# Mutations in a minibinder against a Comamonadaceae glutaredoxin

The target was glutaredoxin from a Comamonadaceae bacterium.

Target sequence: MELKIVIYSKSACPQCDSAKMLLKTRSIDFEEIKIDDEAERLAFFQKCGPSVRQMPQVFINDQRVGGLAGLHTSIHGRPARAAFFIATGCLT

Starting binder sequence: SEKAREYARGQIENFYRSLEQAKSMSPGDRRRYIRDSLLVARDIFETVGMEEEFEEFLRRLAQ

Backbone model:
Amino acid sequence: MELKIVIYSKSACPQCDSAKMLLKTRSIDFEEIKIDDEAERLAFFQKCGPSVRQMPQVFINDQRVGGLAGLHTSIHGRPARAAFFIATGCLT
Amino acid sequence: SEKAREYARGQIENFYRSLEQAKSMSPGDRRRYIRDSLLVARDIFETVGMEEEFEEFLRRLAQ
């Protein structure tokens, strides 16, 4: 069974870049579809769901797995460490 | 590979870009955005065998 991954992205998007790098470091092929037009992007978000507000949005075998977190969980599934939580708290 | 290590080094700069972008988000959205960025950065560093560099980066952030 062939794995089909599509990343919907936009320009100037650090998390879109992270999603692509995650796949590249694992040598996993993907297709990127950039949506830089704001109206087109808003229409895309509405089709994805009522709370979707951010790029990237990732599809695996035509099923939306979510944004960067959804992709990460689908590929690896590692839980956050306590150190992540502390560092994140310091930055927010 | 050296290409993969290059990707990992770039994730530190990419993370600081994420922090700047997150400044405009609600506190809840900001926390999730930063957490997700750090999780993926960790994964990339681990994949290329640069775990110690990632831990040092985390120590700097926690200060």

All structures and binding changes described here were computed predictions, and none was measured experimentally.

## The central contact and its flanks

The first mutant combined L19F, I34H and V40D. Binder L19 and I34 had rested against target L91, while V40, on binder helix 2, sat among target S18, L22, L68 and H72. The mutant was predicted to bind far more weakly than the starting sequence and could not be placed reliably on the target. Burying a carboxylate beside leucines was a plausible cause, although V40D was not tested alone.

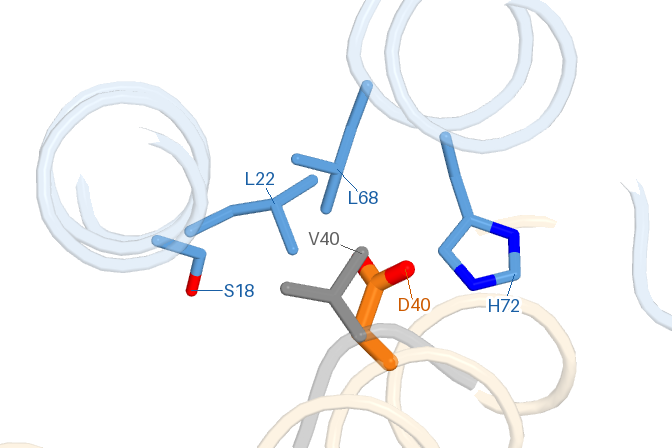
Binder V40D laid onto the parent pose near target S18, L22, L68 and H72, with the old side chain gray, the new one orange and target residues blue. Here and below, any dashes link polar atoms that lie close in one sampled model; a bond that most other predictions lack is treated as absent in the text.

N14D and R42M were next made in the starting sequence. N14, on binder helix 1, had hydrogen-bonded to target S18 and the backbone of target P14. Binder R42 had bonded to the backbone of target P79, near the like-charged target R81. The modelled interaction became weaker, leaving no dependable arrangement. Aspartate cannot replace asparagine as a donor to a backbone carbonyl, which may have contributed.

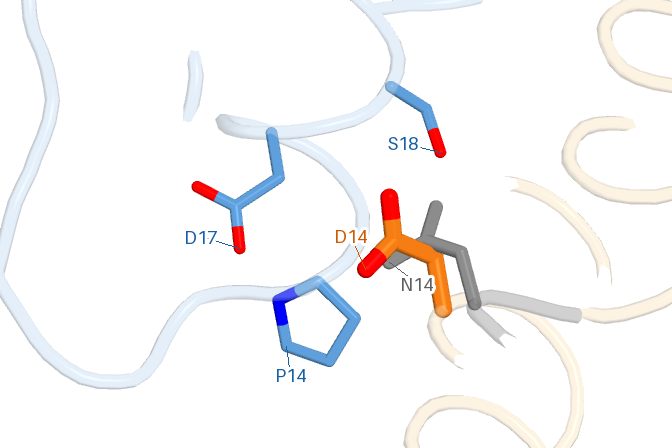
Binder N14D beside target P14, D17 and S18.

Another mutant carried R31L, I34W and D43G. Binder R31 and I34 had contacted target T92 and L91, respectively. Binder D43 had lain against target L22, with a salt bridge to target R26 and a hydrogen bond to target H72. This combination was far inferior by the score, and its placement was uncertain. Glycine would remove both polar links and could loosen the helix, though the other mutations may also have mattered.

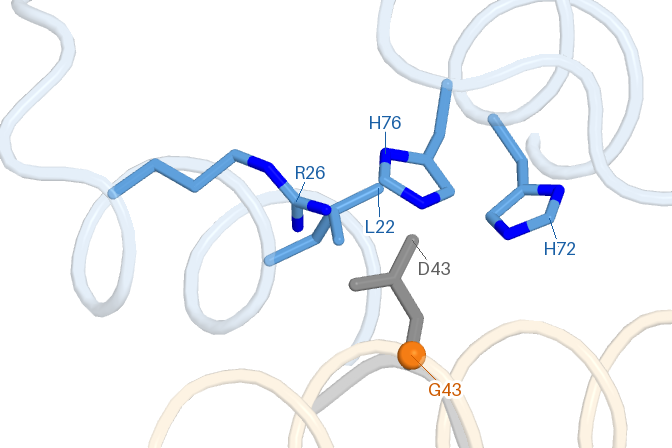
Binder D43G laid onto the parent pose, with target L22, R26, H72 and H76.

D36E, V40W and D43N altered one face of binder helix 2, where D36 had touched target A69, V40 the target patch around L22 and L68, and D43 target R26 and H72. Predicted binding was much weaker, with no trustworthy pose. Tryptophan was probably too large for the valine's site, and asparagine lacked the charge for a salt bridge. The starting design remained the parent sequence.

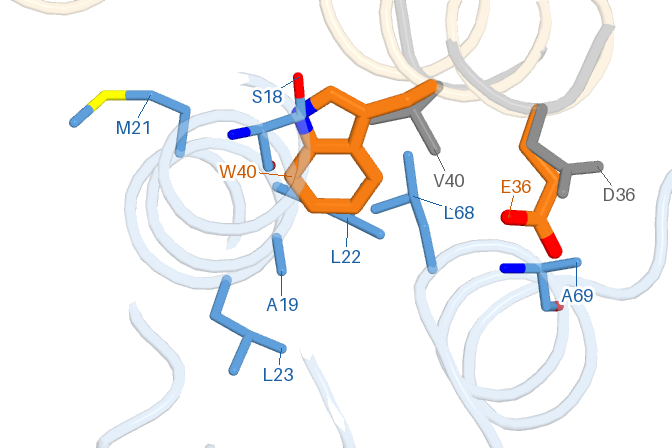
Binder V40W and D36E laid onto the parent pose near target S18, M21, L22, L68 and A69.

## The target helix from P14 to T25

M25Q and S37Q were introduced together. Binder M25, in a loop, had only grazed target Q54, whereas binder S37 had hydrogen-bonded to target Q15. The modelled interaction was essentially unchanged, and neither mutation was kept. Binder Q25 remained peripheral, while Q37 lay against target Q15 and bonded to target S18, possibly trading one polar contact for an equivalent one.

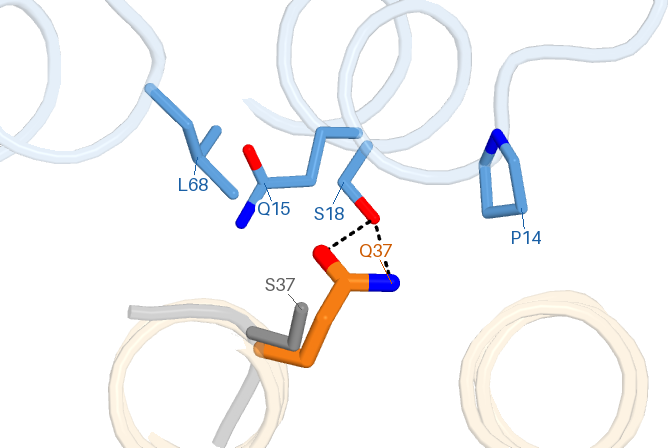
Binder S37Q among target P14, Q15, S18 and L68.

Y7E replaced a tyrosine on binder helix 1 that had leaned on target M21, K24 and T25. This mutant was predicted to bind far more tightly and became the parent sequence. Binder E7 retained only the contact with target M21 and showed no salt bridge to target K24. The contacts therefore did not explain the gain, although the bulky ring may have fitted poorly at this edge.

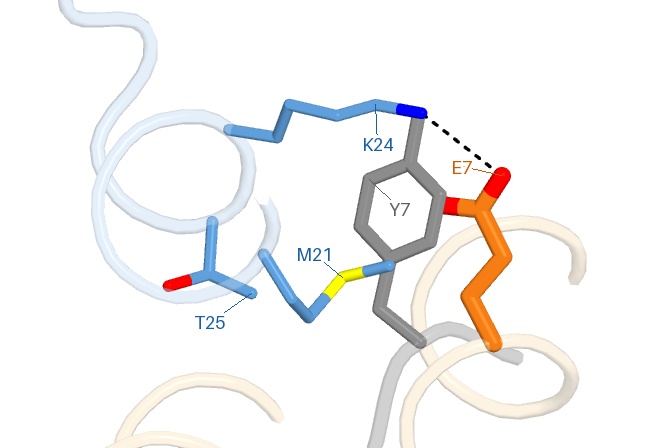
Binder Y7E next to target M21, K24 and T25.

The new parent sequence received R32E and S37H. Binder R32 had made no persistent target contact, and S37 had bonded to target Q15. By the score, the pair was markedly inferior. Binder E32 stayed out of the interface, while H37 met target P14, Q15 and L68 and hydrogen-bonded to target S18. Binder S18 gained contact with target P14, and binder I44 lost target T25, suggesting a shift in seating.

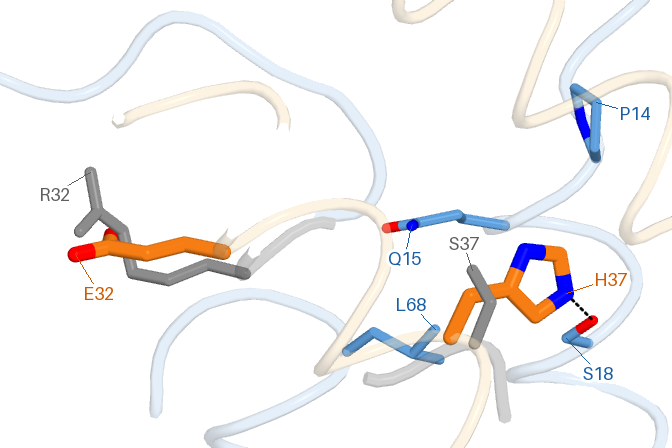
Binder S37H and R32E, with target P14, Q15, S18 and L68.

S37H was then made alone, again replacing the serine that bonded to target Q15. The modelled interaction grew much weaker, so histidine was sufficient for a large loss. Binder H37 contacted target P14 and L68 and bonded to target S18, while binder S18 and L39 gained contacts with target P14 and H72, respectively. These additions did not account for the result. Because glutamine had been tolerated, the rigid ring seemed a likelier problem than size alone.

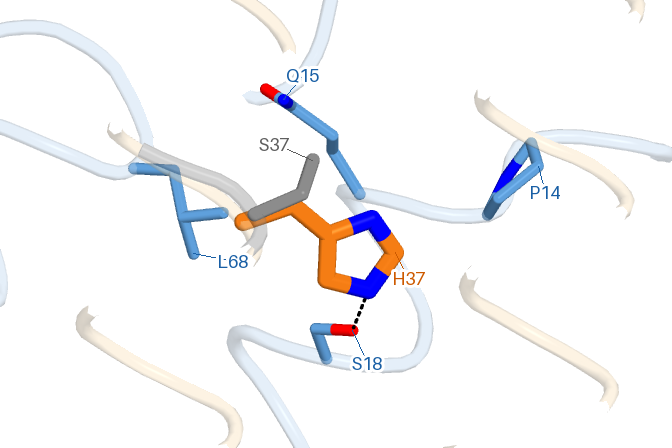
Binder S37H among target P14, Q15, S18 and L68.

G10E, S18A and A62E changed binder residues with little direct involvement: G10 and A62 had no stable target contacts, and S18 only brushed target P14. The mutant was superior by the score, and all three mutations were carried forward. Binder A18 now rested on target P14, whereas neither glutamate formed a lasting contact. A methyl group suits the nonpolar proline ring, and replacing glycine and serine may have stabilized helix 1, but the individual effects were not separated.

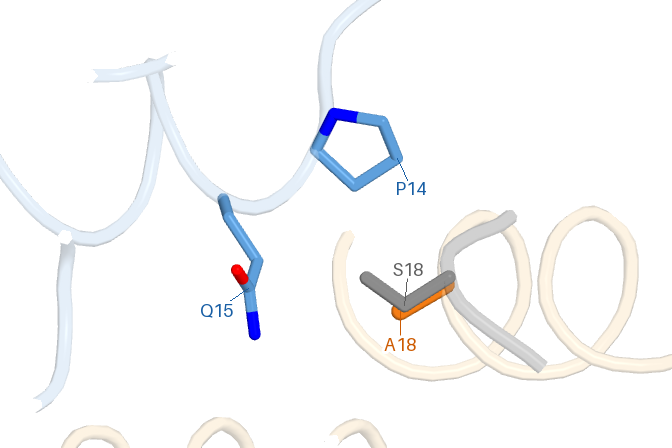
Binder S18A beside target P14 and Q15.

Y33N, S37H and T47E followed. Binder Y33 had lain against target Q15 and bonded to it through the binder backbone, S37 had bonded to the same glutamine, and T47 had touched target T25. Binding was predicted to be far weaker. Binder N33 scarcely reached target Q15, H37 met target P14 and Q15, and E47 contacted target T25 and R26. Binder H37 and Q11 both bonded to target S18. Histidine was again suspect, perhaps compounded by loss of the tyrosine's contacts.

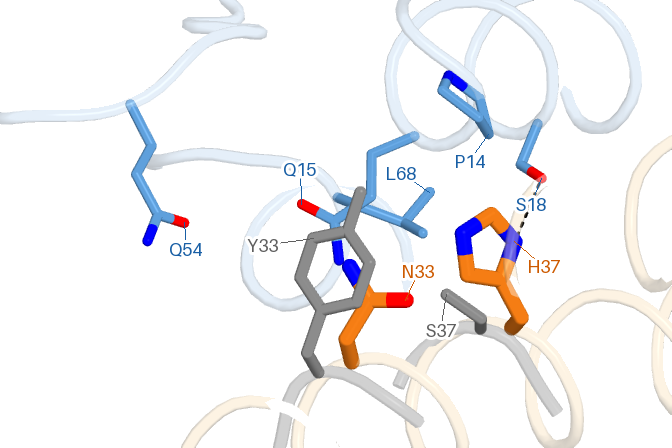
Binder S37H and Y33N, with target P14, Q15, S18, Q54 and L68.

E7P and S37I replaced a binder glutamate touching target M21 and the serine bonded to target Q15. The modelled interaction became stronger, and this mutant became the parent sequence. Binder P7 still touched target M21, and I37 fitted against target P14 and Q15, although binder I44 lost target T25. Nonpolar packing may have compensated for the serine's hydrogen bond, and proline was apparently accommodated early in helix 1. Neither mutation could be credited individually.

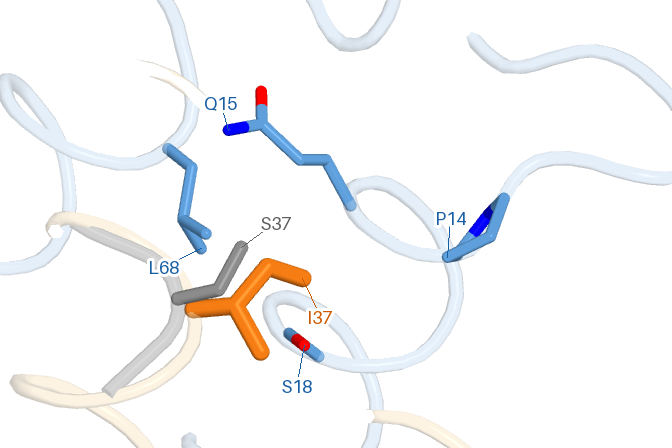
Binder S37I among target P14, Q15, S18 and L68.

## The rim of the interface

V48Q altered a valine on binder helix 2 that had only skimmed target T25. The mutant was predicted to bind more weakly than the parent sequence. Binder Q48 made a similarly marginal contact, so the interface offered no clear explanation, and the valine may instead have supported the binder's own fold.

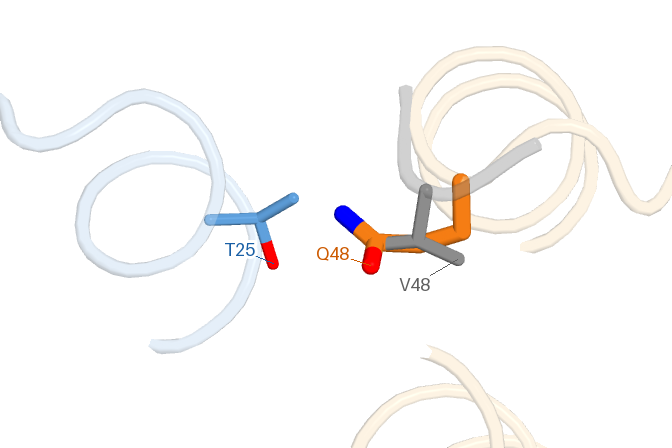
Binder V48Q near target T25.

Y33F and D36A removed polar groups from binder residues that had contacted target Q15 and A69, respectively. The result was greatly inferior by the score, and no reliable complex emerged. Phenylalanine preserved both the ring and the backbone groups available for hydrogen bonding, which pointed to a role for the tyrosine hydroxyl, the aspartate carboxylate or both.

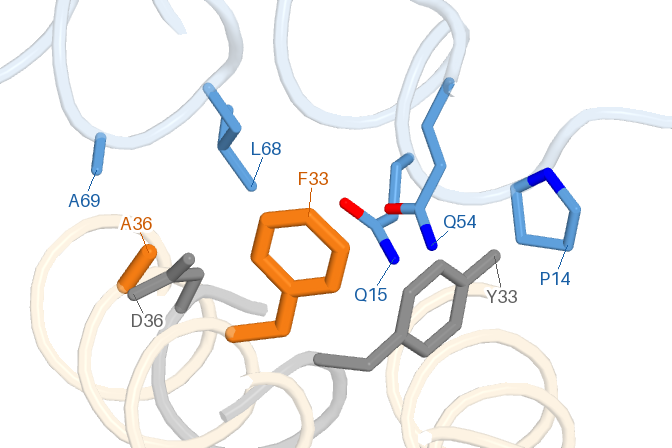
Binder Y33F and D36A, with target P14, Q15, Q54, L68 and A69.

E10D shortened a binder side chain that, in the current parent sequence, lightly touched target M21. Predicted binding stayed about the same, and glutamate was retained. Binder D10 kept the charge and the glancing contact, suggesting that side-chain length mattered little here.

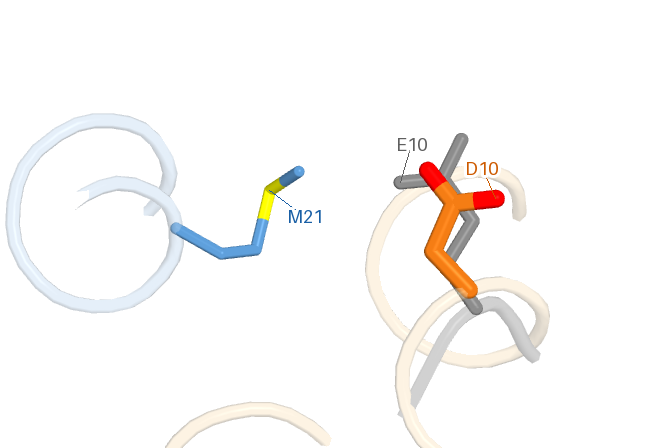
Binder E10D near target M21.

Y33R exchanged the binder tyrosine lying against target Q15 for a flexible, positively charged residue. The modelled interaction weakened sharply, and the binder's position could no longer be assigned with confidence. This mutation isolated position 33 as sensitive. Together with the asparagine and phenylalanine mutants, it was consistent with a preference for tyrosine's combination of ring and hydroxyl.

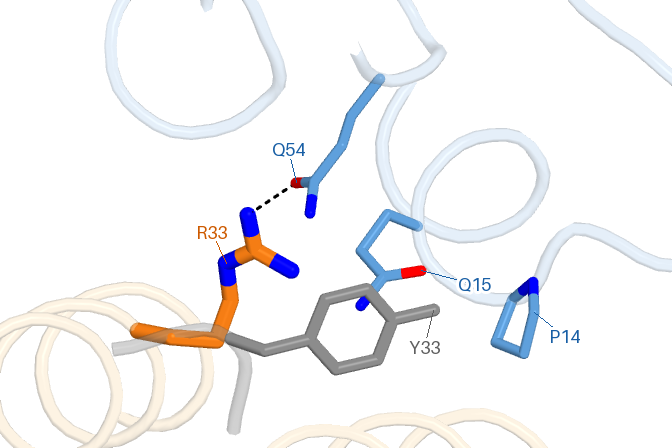
Binder Y33R beside target P14, Q15 and Q54.

## The surface around target L22 and H72

Q11L was paired with D43W. Binder Q11 had contacted target M21, while D43 had touched target L22 and formed polar links to target R26 and H72. The mutant was inferior by the score. Binder L11 still met target M21, and W43 spread across target L22, R26, H72, I75 and H76. Binder D36 and I44 also gained contacts with target L68 and T25, respectively. The broader packing may not have repaid the lost salt bridge and hydrogen bond, although Q11L could have contributed.

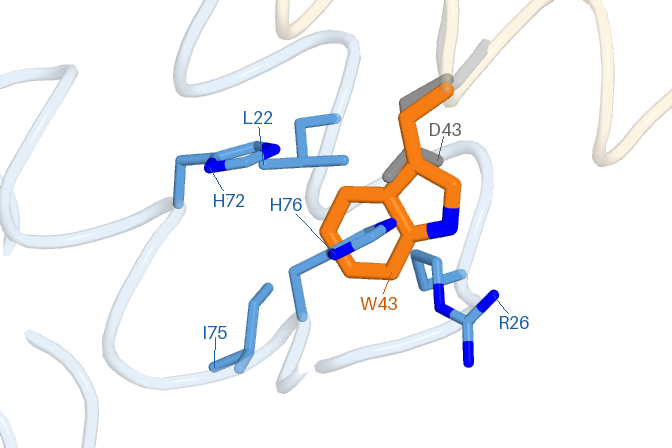
Binder D43W with target L22, R26, H72, I75 and H76, the old binder laid onto the new pose.

L39P and V48T changed binder residues that had made only faint contact with target H72 and T25, respectively. Much weaker binding was predicted. Binder P39 remained marginal, T48 settled against target T25, and F15 gained target S18. However, binder Q21 and Y33 lost their hydrogen bonds to target A12 and Q15, and binder I37 separated from target P14. Proline lacks a backbone amide hydrogen and may have distorted the middle of helix 2, disturbing distant contacts.

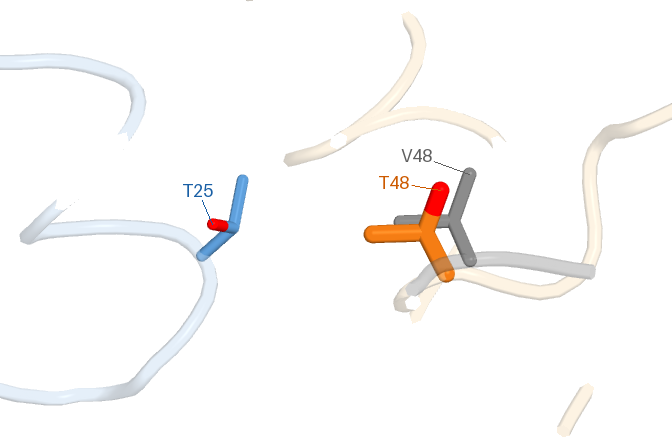
Binder V48T near target T25.

L39V and I44P replaced the binder leucine at the edge of target H72 and the isoleucine resting on target M21 and L22. The modelled interaction was far weaker. Binder V39 reached target A69, but P44 held no stable contact. Binder P7, E10 and Q11 gained contacts with target T25, M21 and the S18 backbone, respectively. Meanwhile, binder N14 lost its bond to target P14, and binder I37 left target P14 and Q15. Proline probably both removed a hydrophobic contact and disrupted the helix.

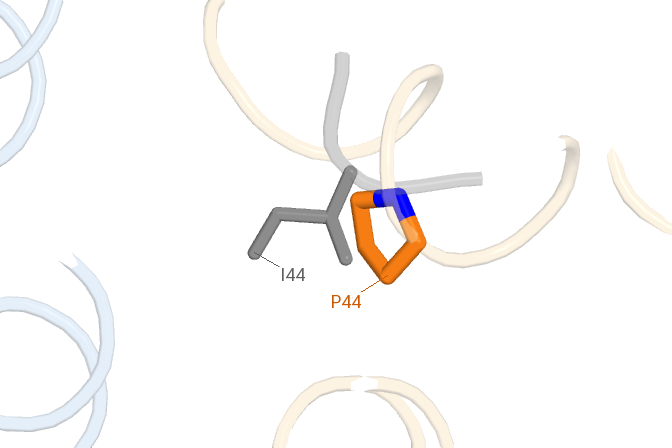
Binder I44P, with the old binder laid onto the new pose and no target residue close enough to draw.

## The interface as a whole

The best design carried Y7P, G10E, S18A, S37I and A62E relative to the start. It was predicted to bind far more tightly than the starting sequence, with a confidently modelled interface.

Final binder sequence: SEKAREPAREQIENFYRALEQAKSMSPGDRRRYIRDILLVARDIFETVGMEEEFEEFLRRLEQ

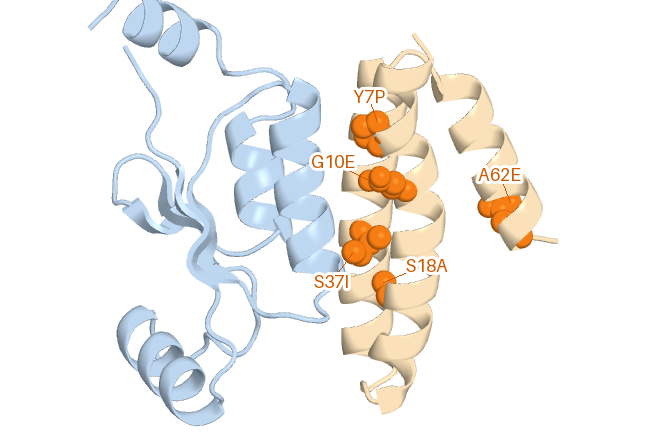
The final complex, with the target pale blue, the binder pale orange and side chains that differ from the start as orange spheres.

The predictions favored two binder helices lying along the target surface from P14 to R26, with compact nonpolar side chains at the center. These were binder A18 and I37 against target P14, V40 beside target L22 and L68, and I44 against target M21 and L22.

Around this center, the predictions favored keeping binder N14 for hydrogen bonds to target P14 and S18, tyrosine at binder position 33 against target Q15, and an acidic binder residue 43 facing target R26 and H72. Apart from Y33, support for these preferences came from combined mutations. Binder R17 paired with target D17, and binder Q21 bonded to the backbone of target A12, but neither was varied.

The predictions disfavored tyrosine at binder position 7, histidine at 37, arginine at 33 and glutamine at 48. Combined mutants also argued against a charged or very large residue at binder position 40 and against proline within helix 2. Overall, they favored good fit and intact helices over simply adding contacts.